# Designing a minibinder for a hydrophobic patch on an HPt domain

A phenylalanine lies at the heart of this binding site, with leucines and another aromatic ring nearby and charged side chains around the rim. It belongs to the target, an HPt domain-containing protein from Lachnospiraceae.

Target sequence: MNEENKKLLLEAGVDLDRTMERFMNNEGLYLKFLKRFPEDPNYAQMKENIENRQYEEAFKNAHTLKGLSGNLGLEPFYQTISALTEQLRNQNLDHLEESMKEAEEVYGMLIQKISRL

Starting minibinder, 66 residues: MKEFLDKLSPEERKEFEELYKGNDPEYFSEKIEEELGNFLPIATEEESLELFRVFIKFAKKELEKQ

The two are predicted to dock like this:
Amino acid sequence: MNEENKKLLLEAGVDLDRTMERFMNNEGLYLKFLKRFPEDPNYAQMKENIENRQYEEAFKNAHTLKGLSGNLGLEPFYQTISALTEQLRNQNLDHLEESMKEAEEVYGMLIQKISRL
Amino acid sequence: MKEFLDKLSPEERKEFEELYKGNDPEYFSEKIEEELGNFLPIATEEESLELFRVFIKFAKKELEKQ
């Protein structure tokens, strides 16, 4: 992994040491899936399902995003999507709009940094 | 999961089987299957097998630290 990519990932909040350990130092495999993360339809589907009040389906989307972001070491997004996952799991919607606003900001910044890899 | 096990080399299959020594084999199978499932939206079948091999090696490495 070149130094420019390492800098971008560290600025995005990726725990590189722990994540590389999980991937057994296979940097190519890690970068391959990281670059595909924006192609995961679950984020857009989650937003649509929330807008349509389909909270059970939105929960399934969020849960997959949480798992994937955790495996990829995307810590800031992992934290925001984890909050959404629990709110949707319990249909405890008091903070849903606020959490979606935070997730959108973090996701947008993450996608922008991934695009520069 | 059974399809991925059939594609492992004898050495890789032995590594997977060693995860069960003194451990709950259902727990490890479910954990690895869940992690592979997280990649389904962005991984091909061949790439999922590659992830499976990596995740087995990582799980074994973590057990050896115990």

All structures here, and all gains and losses in binding, are computed rather than measured.

That central phenylalanine is target F33. The binder meets it with F39 from helix 3, I42 and A43 from the following loop, and E47 and L51 from helix 4, which continues toward target E21, R22 and M24. Below, target residues are labelled as such, and all others are the binder's. Each mutant is built from and compared with the parent sequence, meaning the best design so far.

## Helix 4 and the residues leading into it

The first mutant is P41T/F58Y/K65N, and computed binding goes down. In the loop, T41 trades proline's packing against target D40 and T64 for a hydrogen bond to that aspartate. On helix 4, Y58 keeps the contacts with target E21, R22 and M24, but N65 gives up the salt bridge to target E21, and K57 leaves target M24. Any of these losses could contribute.

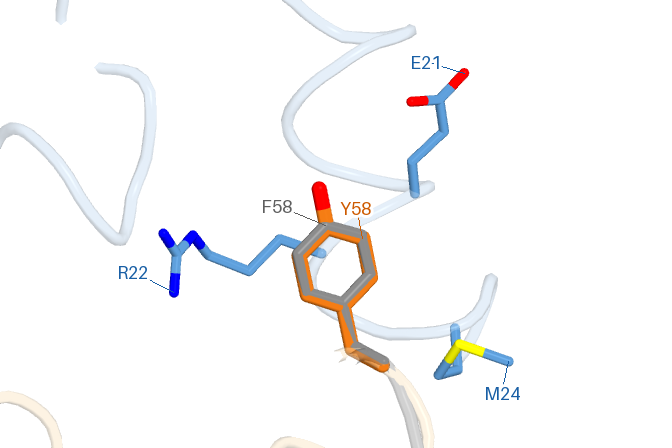
F58Y beside target E21, R22 and M24, with the old side chain gray, the new one orange and target residues blue. In every panel, a dashed line is a polar contact in that particular model; only those that persist from model to model count as bonds in the text.

With N38F/F55D/F58S, predicted affinity falls steeply. In the parent sequence, N38 rests against target G67 and L68, while F55 only grazes target R22. The mutant cannot be placed reliably on the target. Crowding at 38 and the removal of two aromatic rings from helix 4 are both plausible causes.

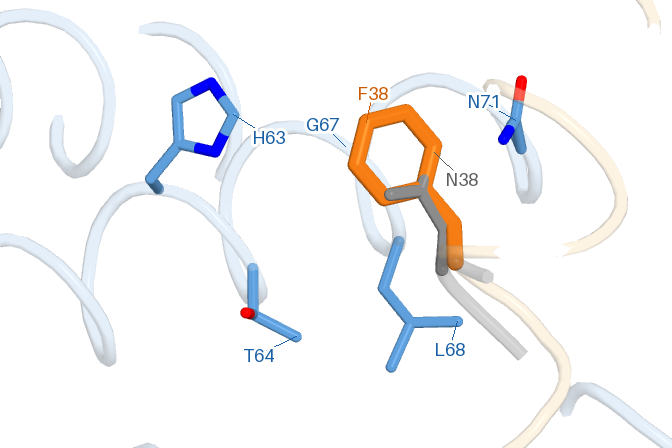
N38F with target H63, T64, G67, L68 and N71.

N38I/F58Q is computed to be strongly unfavorable, and no dependable complex emerges. Branched isoleucine may fit poorly against the target helix, and glutamine lacks the broad face that F58 lays on target E21, R22 and M24. The two effects cannot be separated.

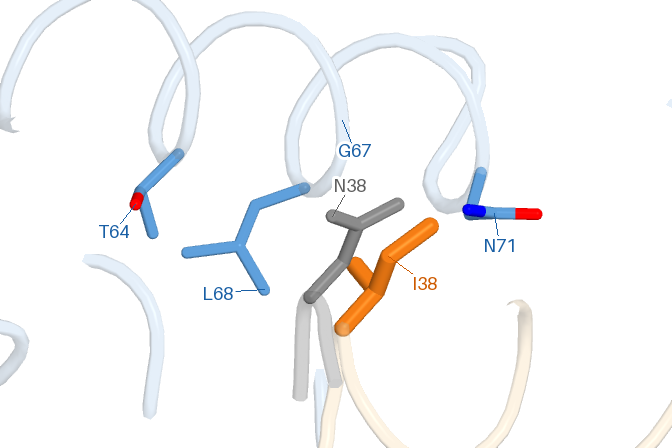
N38I near target T64, G67, L68 and N71.

For E47Y/F58W, computed binding goes down sharply. E47 normally lies against target F33 and forms salt bridges with target K32 and R36, whose positive charges a neutral tyrosine cannot balance. The mutant's binding geometry is uncertain, however, and the bulkier tryptophan may also matter.

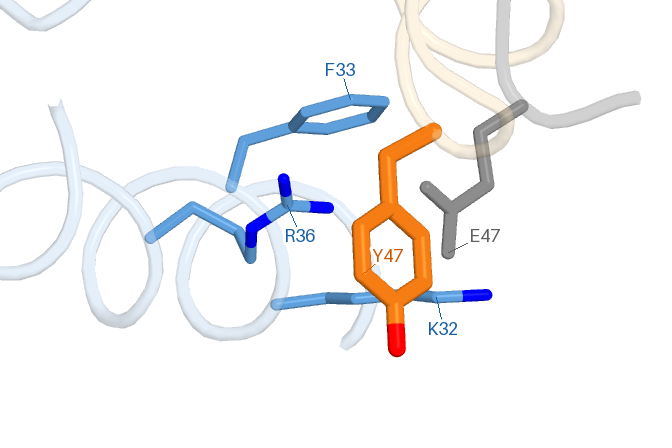
E47Y beside target K32, F33 and R36.

Predicted affinity falls a long way with E47Y/F55Q, again without a trustworthy bound structure. F58 is intact here, so suspicion shifts toward the missing carboxylate at 47. Still, F55 could support the binder's own fold despite its marginal contact with the target.

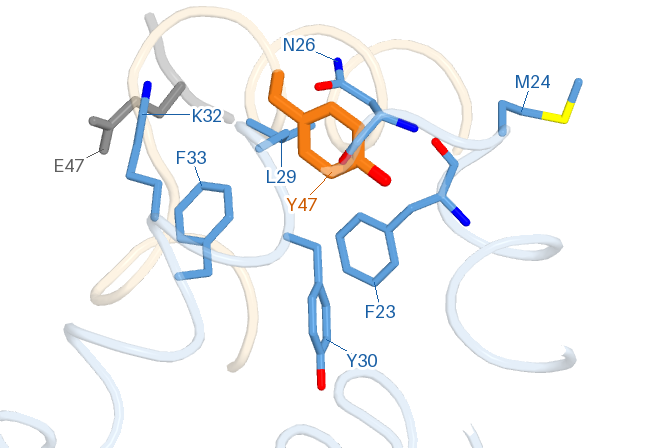
E47Y overlaid on the parent's pose, with target residues including L29, K32 and F33.

The F55Y/F58L mutant is computed to be unfavorable. Y55 stays peripheral, and the smaller L58 reaches target R22 and M24 but no longer target E21. E35 gains a hydrogen bond to target N71, yet N38 loses target L68, P41 loses target T64, and E47 loses its bridge to target K32. Local replacements can apparently loosen distant parts of an interface.

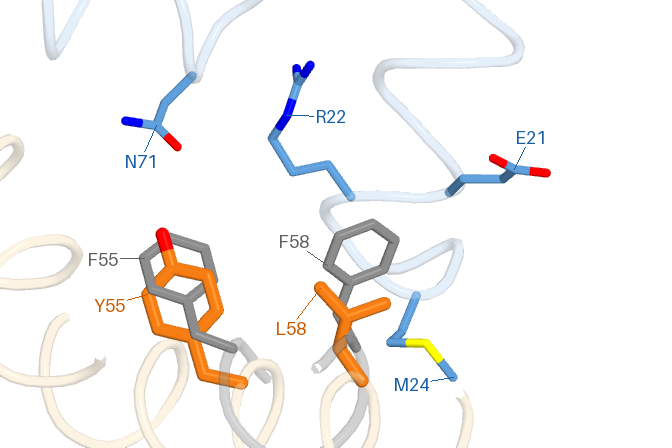
F58L and F55Y with target E21, R22, M24 and N71.

## Helix 3 and the central patch

F39W/E47V/V54F makes predicted affinity fall greatly. In the parent sequence, F39 nestles among target F23, F33, L68, N71 and L72, and V54 meets target F23 and M24. Enlarging both may overfill the patch, while valine removes the charge at 47. There is no reliable model of the complex to check this against.

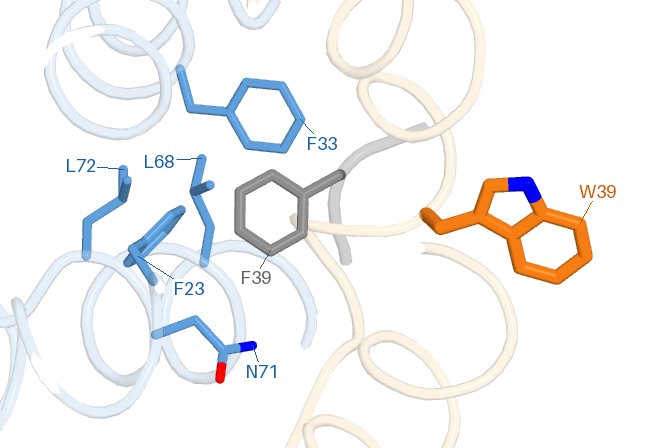
F39W among target F23, F33, L68, N71 and L72.

With E35Y/L40K, computed binding goes up substantially, and this mutant becomes the parent sequence. On helix 3, position 35 exchanges a salt bridge with target R22 for packing against target N71. Position 40 makes no lasting target contact before or after. The ring may cover the surface better than glutamate, or lysine may suit the binder's exterior better than leucine, but neither is tested alone. The gain comes even though N38, F39 and L51 lose touch with target L68, L72 and L29, respectively.

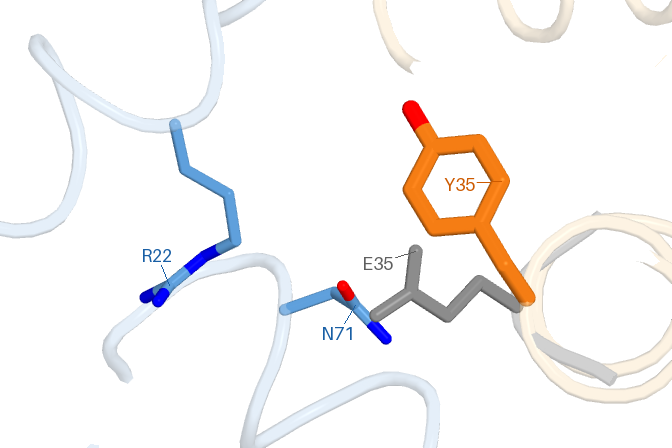
E35Y with target R22 and N71.

E47Y/E50W/F58W is computed to be highly unfavorable and leaves the binder's placement unresolved. In the new parent sequence, E50 lies against target L29 and joins E47 in pairing with target K32. Replacing both acids with large rings probably leaves this basic edge without partners.

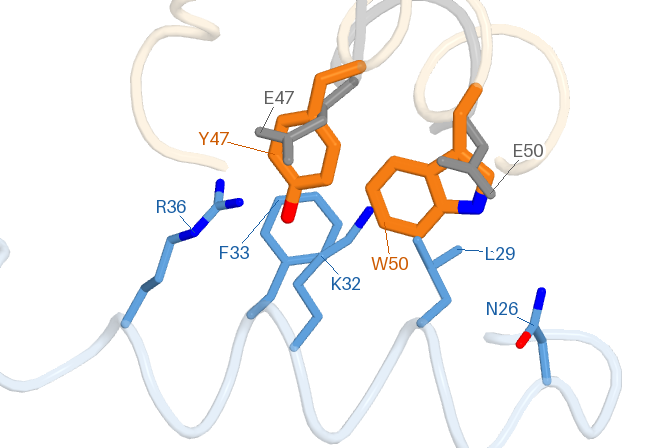
E47Y and E50W superimposed on the parent's pose, near target N26, L29, K32, F33 and R36.

For E47K/L51M/K57R, predicted affinity falls drastically, and no credible arrangement is found. The replacements at 51, against target F33, and 57, against target M24, are fairly conservative. The likelier problem is lysine at 47, which would bring positive charge toward target K32 and R36.

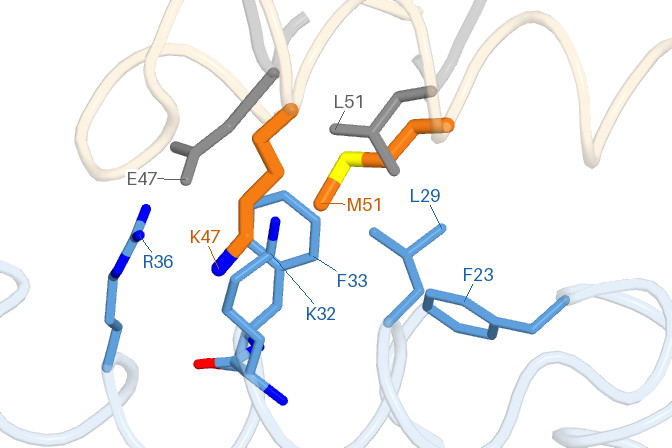
E47K and L51M laid onto the parent's pose, with target F23, L29, K32, F33 and R36.

Computed binding goes far down with N23L/G37S/K60M. Loop position 23 and helix 4 position 60 have no stable target contact in either form, and S37 merely loses glycine's faint touch on target T64. F39, L51 and V54 even gain packing, so the contacts do not explain this result.

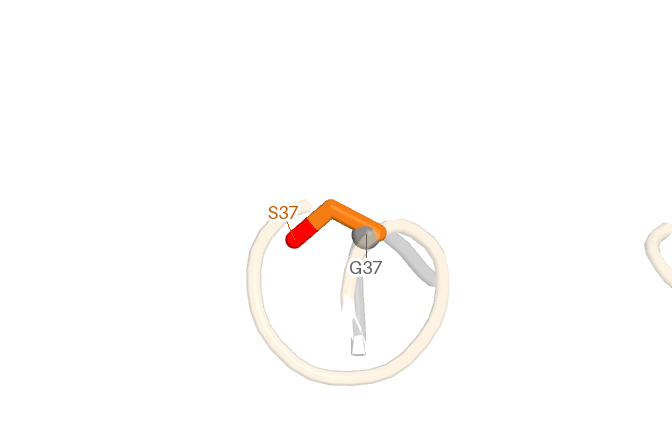
G37S, with no target residue near enough to be drawn.

## The loop and the far end of helix 4

Predicted affinity falls with K57M/F58N. Methionine preserves the contact with target M24, whereas N58 retains only target R22, letting go of target E21 and M24. A short polar side chain seems unable to span the surface that the ring covers.

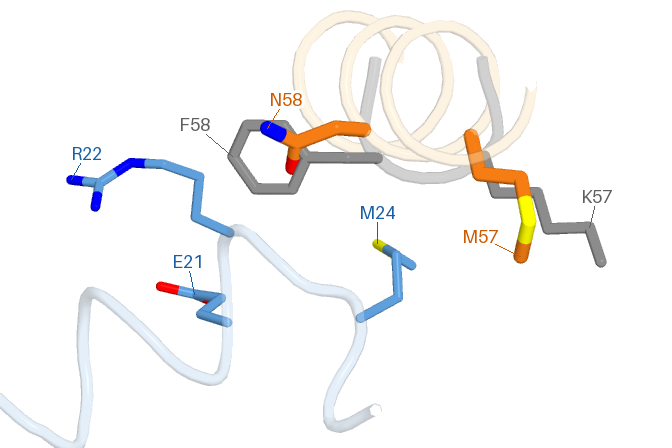
F58N and K57M beside target E21, R22 and M24.

Y27E/P41G/F58Y is computed to be favorable, and all three replacements enter the parent sequence. Position 27 on helix 3 remains outside the interface. G41 gives up packing on target D40 and T64 and only skims target E39, D40 and P41, while Y58 keeps phenylalanine's partners. Glycine might relax the loop, but the contacts offer no clear cause. F58Y also appears in the unfavorable first mutant, so it cannot simply take the credit.

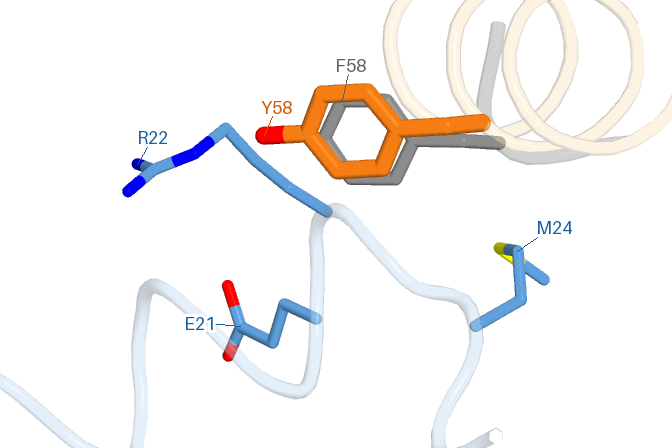
F58Y against target E21, R22 and M24.

With E34D/I42F/Y58K, computed binding goes down markedly. F42 keeps isoleucine's contacts, including the backbone hydrogen bond to target R36, and adds target F37. However, D34 loses a glancing contact with target H63, and K58 holds only target M24. Despite some new contacts elsewhere, Y35, N38 and F39 separate from target N71, G67 and L68, respectively, suggesting that the larger loop residue may displace helix 3.

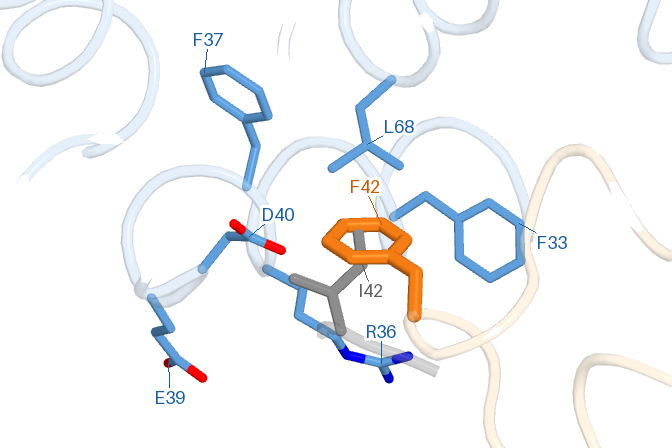
I42F among target F33, R36, F37, E39, D40 and L68.

F39G/E50M/V54F is computed to be very unfavorable, with no convincing docked structure. Glycine removes the ring that sits among target F23, F33, L68 and N71, presumably leaving a cavity. Losing the E50 salt bridge and adding bulk beside target F23 could compound the damage.

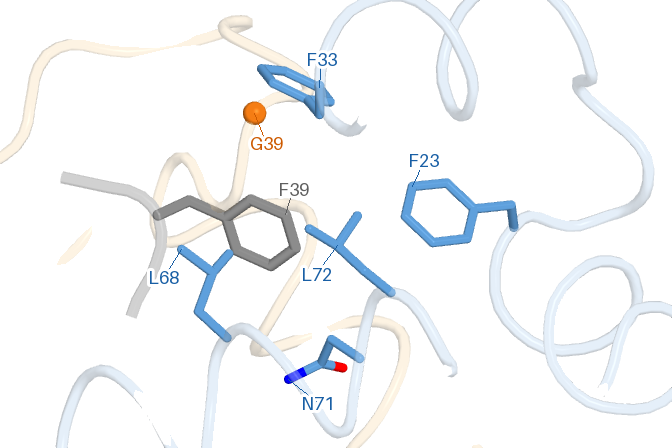
F39G placed on the parent's pose, with target F23, F33, L68, N71 and L72.

For E34D/Y35Q/Y58K, predicted affinity falls sharply. The contacts give little warning: Q35 still packs against target N71 and adds a hydrogen bond, while K58 retains tyrosine's partners and forms a salt bridge with target E21, though K57 leaves target M24. Flexible polar chains may be poor substitutes for rings here. D34, again out of reach of target H63, could also contribute.

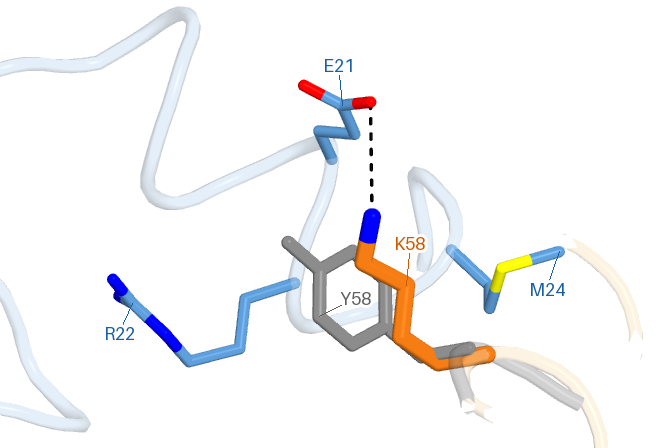
Y58K with target E21, R22 and M24.

## The charged rim

E47Y/K61M/K65N sends computed binding far down, and the binder has no well-defined position. In the parent sequence, K61 rests on target M24 and K65 now scarcely reaches target E21. The recurring suspect is the loss of E47's bridges to target K32 and R36.

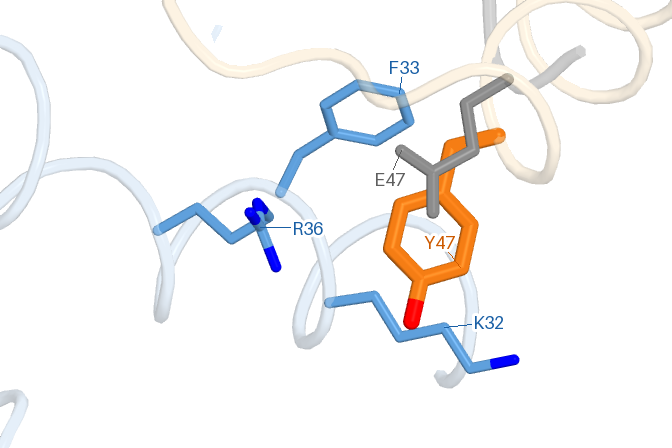
E47Y next to target K32, F33 and R36.

With G41A/A43S/E50V, predicted affinity is essentially unchanged, and the parent sequence is kept. In the loop, A41 settles against target P41, and S43 maintains the contact with target F33. V50 still meets target L29 but cannot pair with target K32, so this salt bridge appears dispensable, at least in this combination.

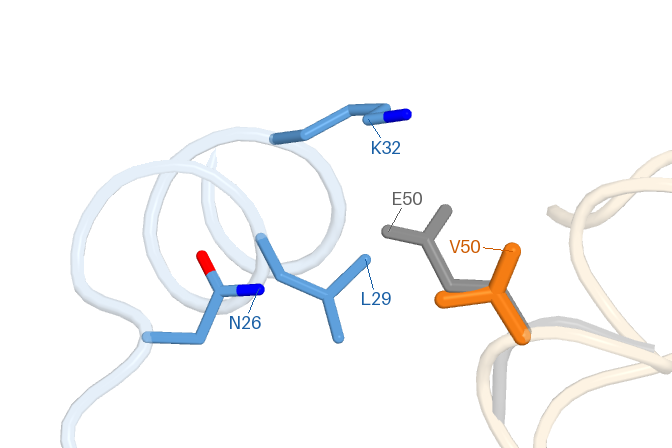
E50V near target N26, L29 and K32.

Computed binding holds about level for K31D/E62Q, which is not carried forward. Position 31 on helix 3 has no persistent target contact either way. Q62 removes a negative charge near target E21, and K65 regains its bridge to that residue. Tidier electrostatics seem to buy little here, perhaps because water screens these peripheral charges.

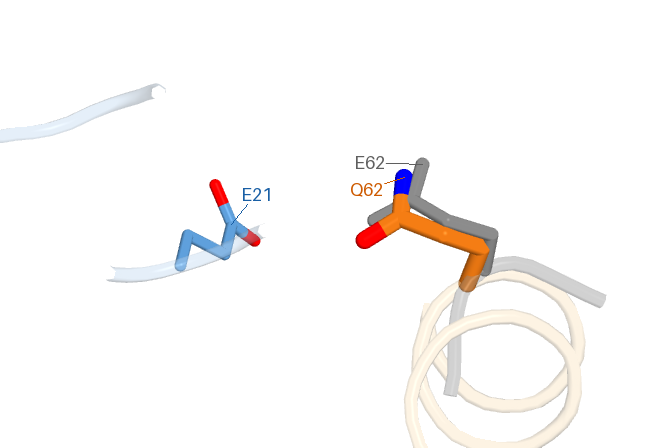
E62Q beside target E21.

## The interface as a whole

The best design overall is E35Y/L40K combined with Y27E/P41G/F58Y. Its predicted affinity is far above that of the start, and its interface is modelled with confidence.

Final sequence: MKEFLDKLSPEERKEFEELYKGNDPEEFSEKIEEYLGNFKGIATEEESLELFRVFIKYAKKELEKQ

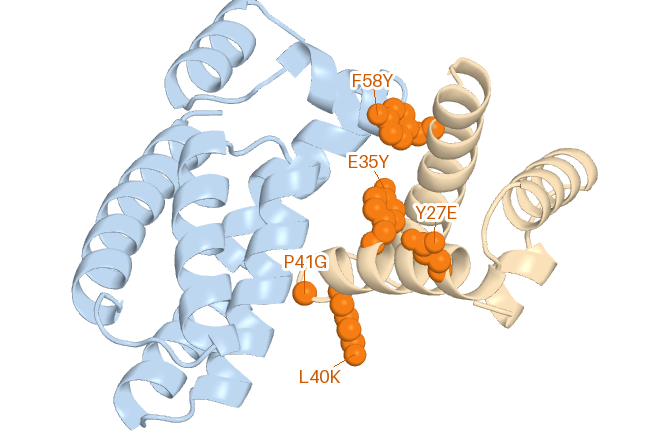
The whole final complex, with the target pale blue, the binder pale orange and side chains that differ from the start as orange spheres.

The predictions favor a closely fitted hydrophobic center, with F39, I42, A43, L51 and V54 covering the patch around target F23, F33 and L68. Beside it they favor glutamate at 47, facing target K32 and R36. Every mutant lacking that glutamate has much weaker computed binding, although each carries other replacements too. On the flanks, they favor tyrosine at 35 against target N71, the compact N38 against target G67, and phenylalanine or tyrosine at 58 across target E21, R22 and M24. Glycine or alanine fits at 41, and the charges at 50 and 62 appear negotiable.

Because replacements always come in groups, the cautions are inferences too. The predictions argue against neutralizing or reversing the charge at 47, removing or enlarging the ring at 39, adding bulk at 38, 42 or 54, and trading the flanking aromatic rings for flexible polar side chains, even when those offer a new hydrogen bond or salt bridge.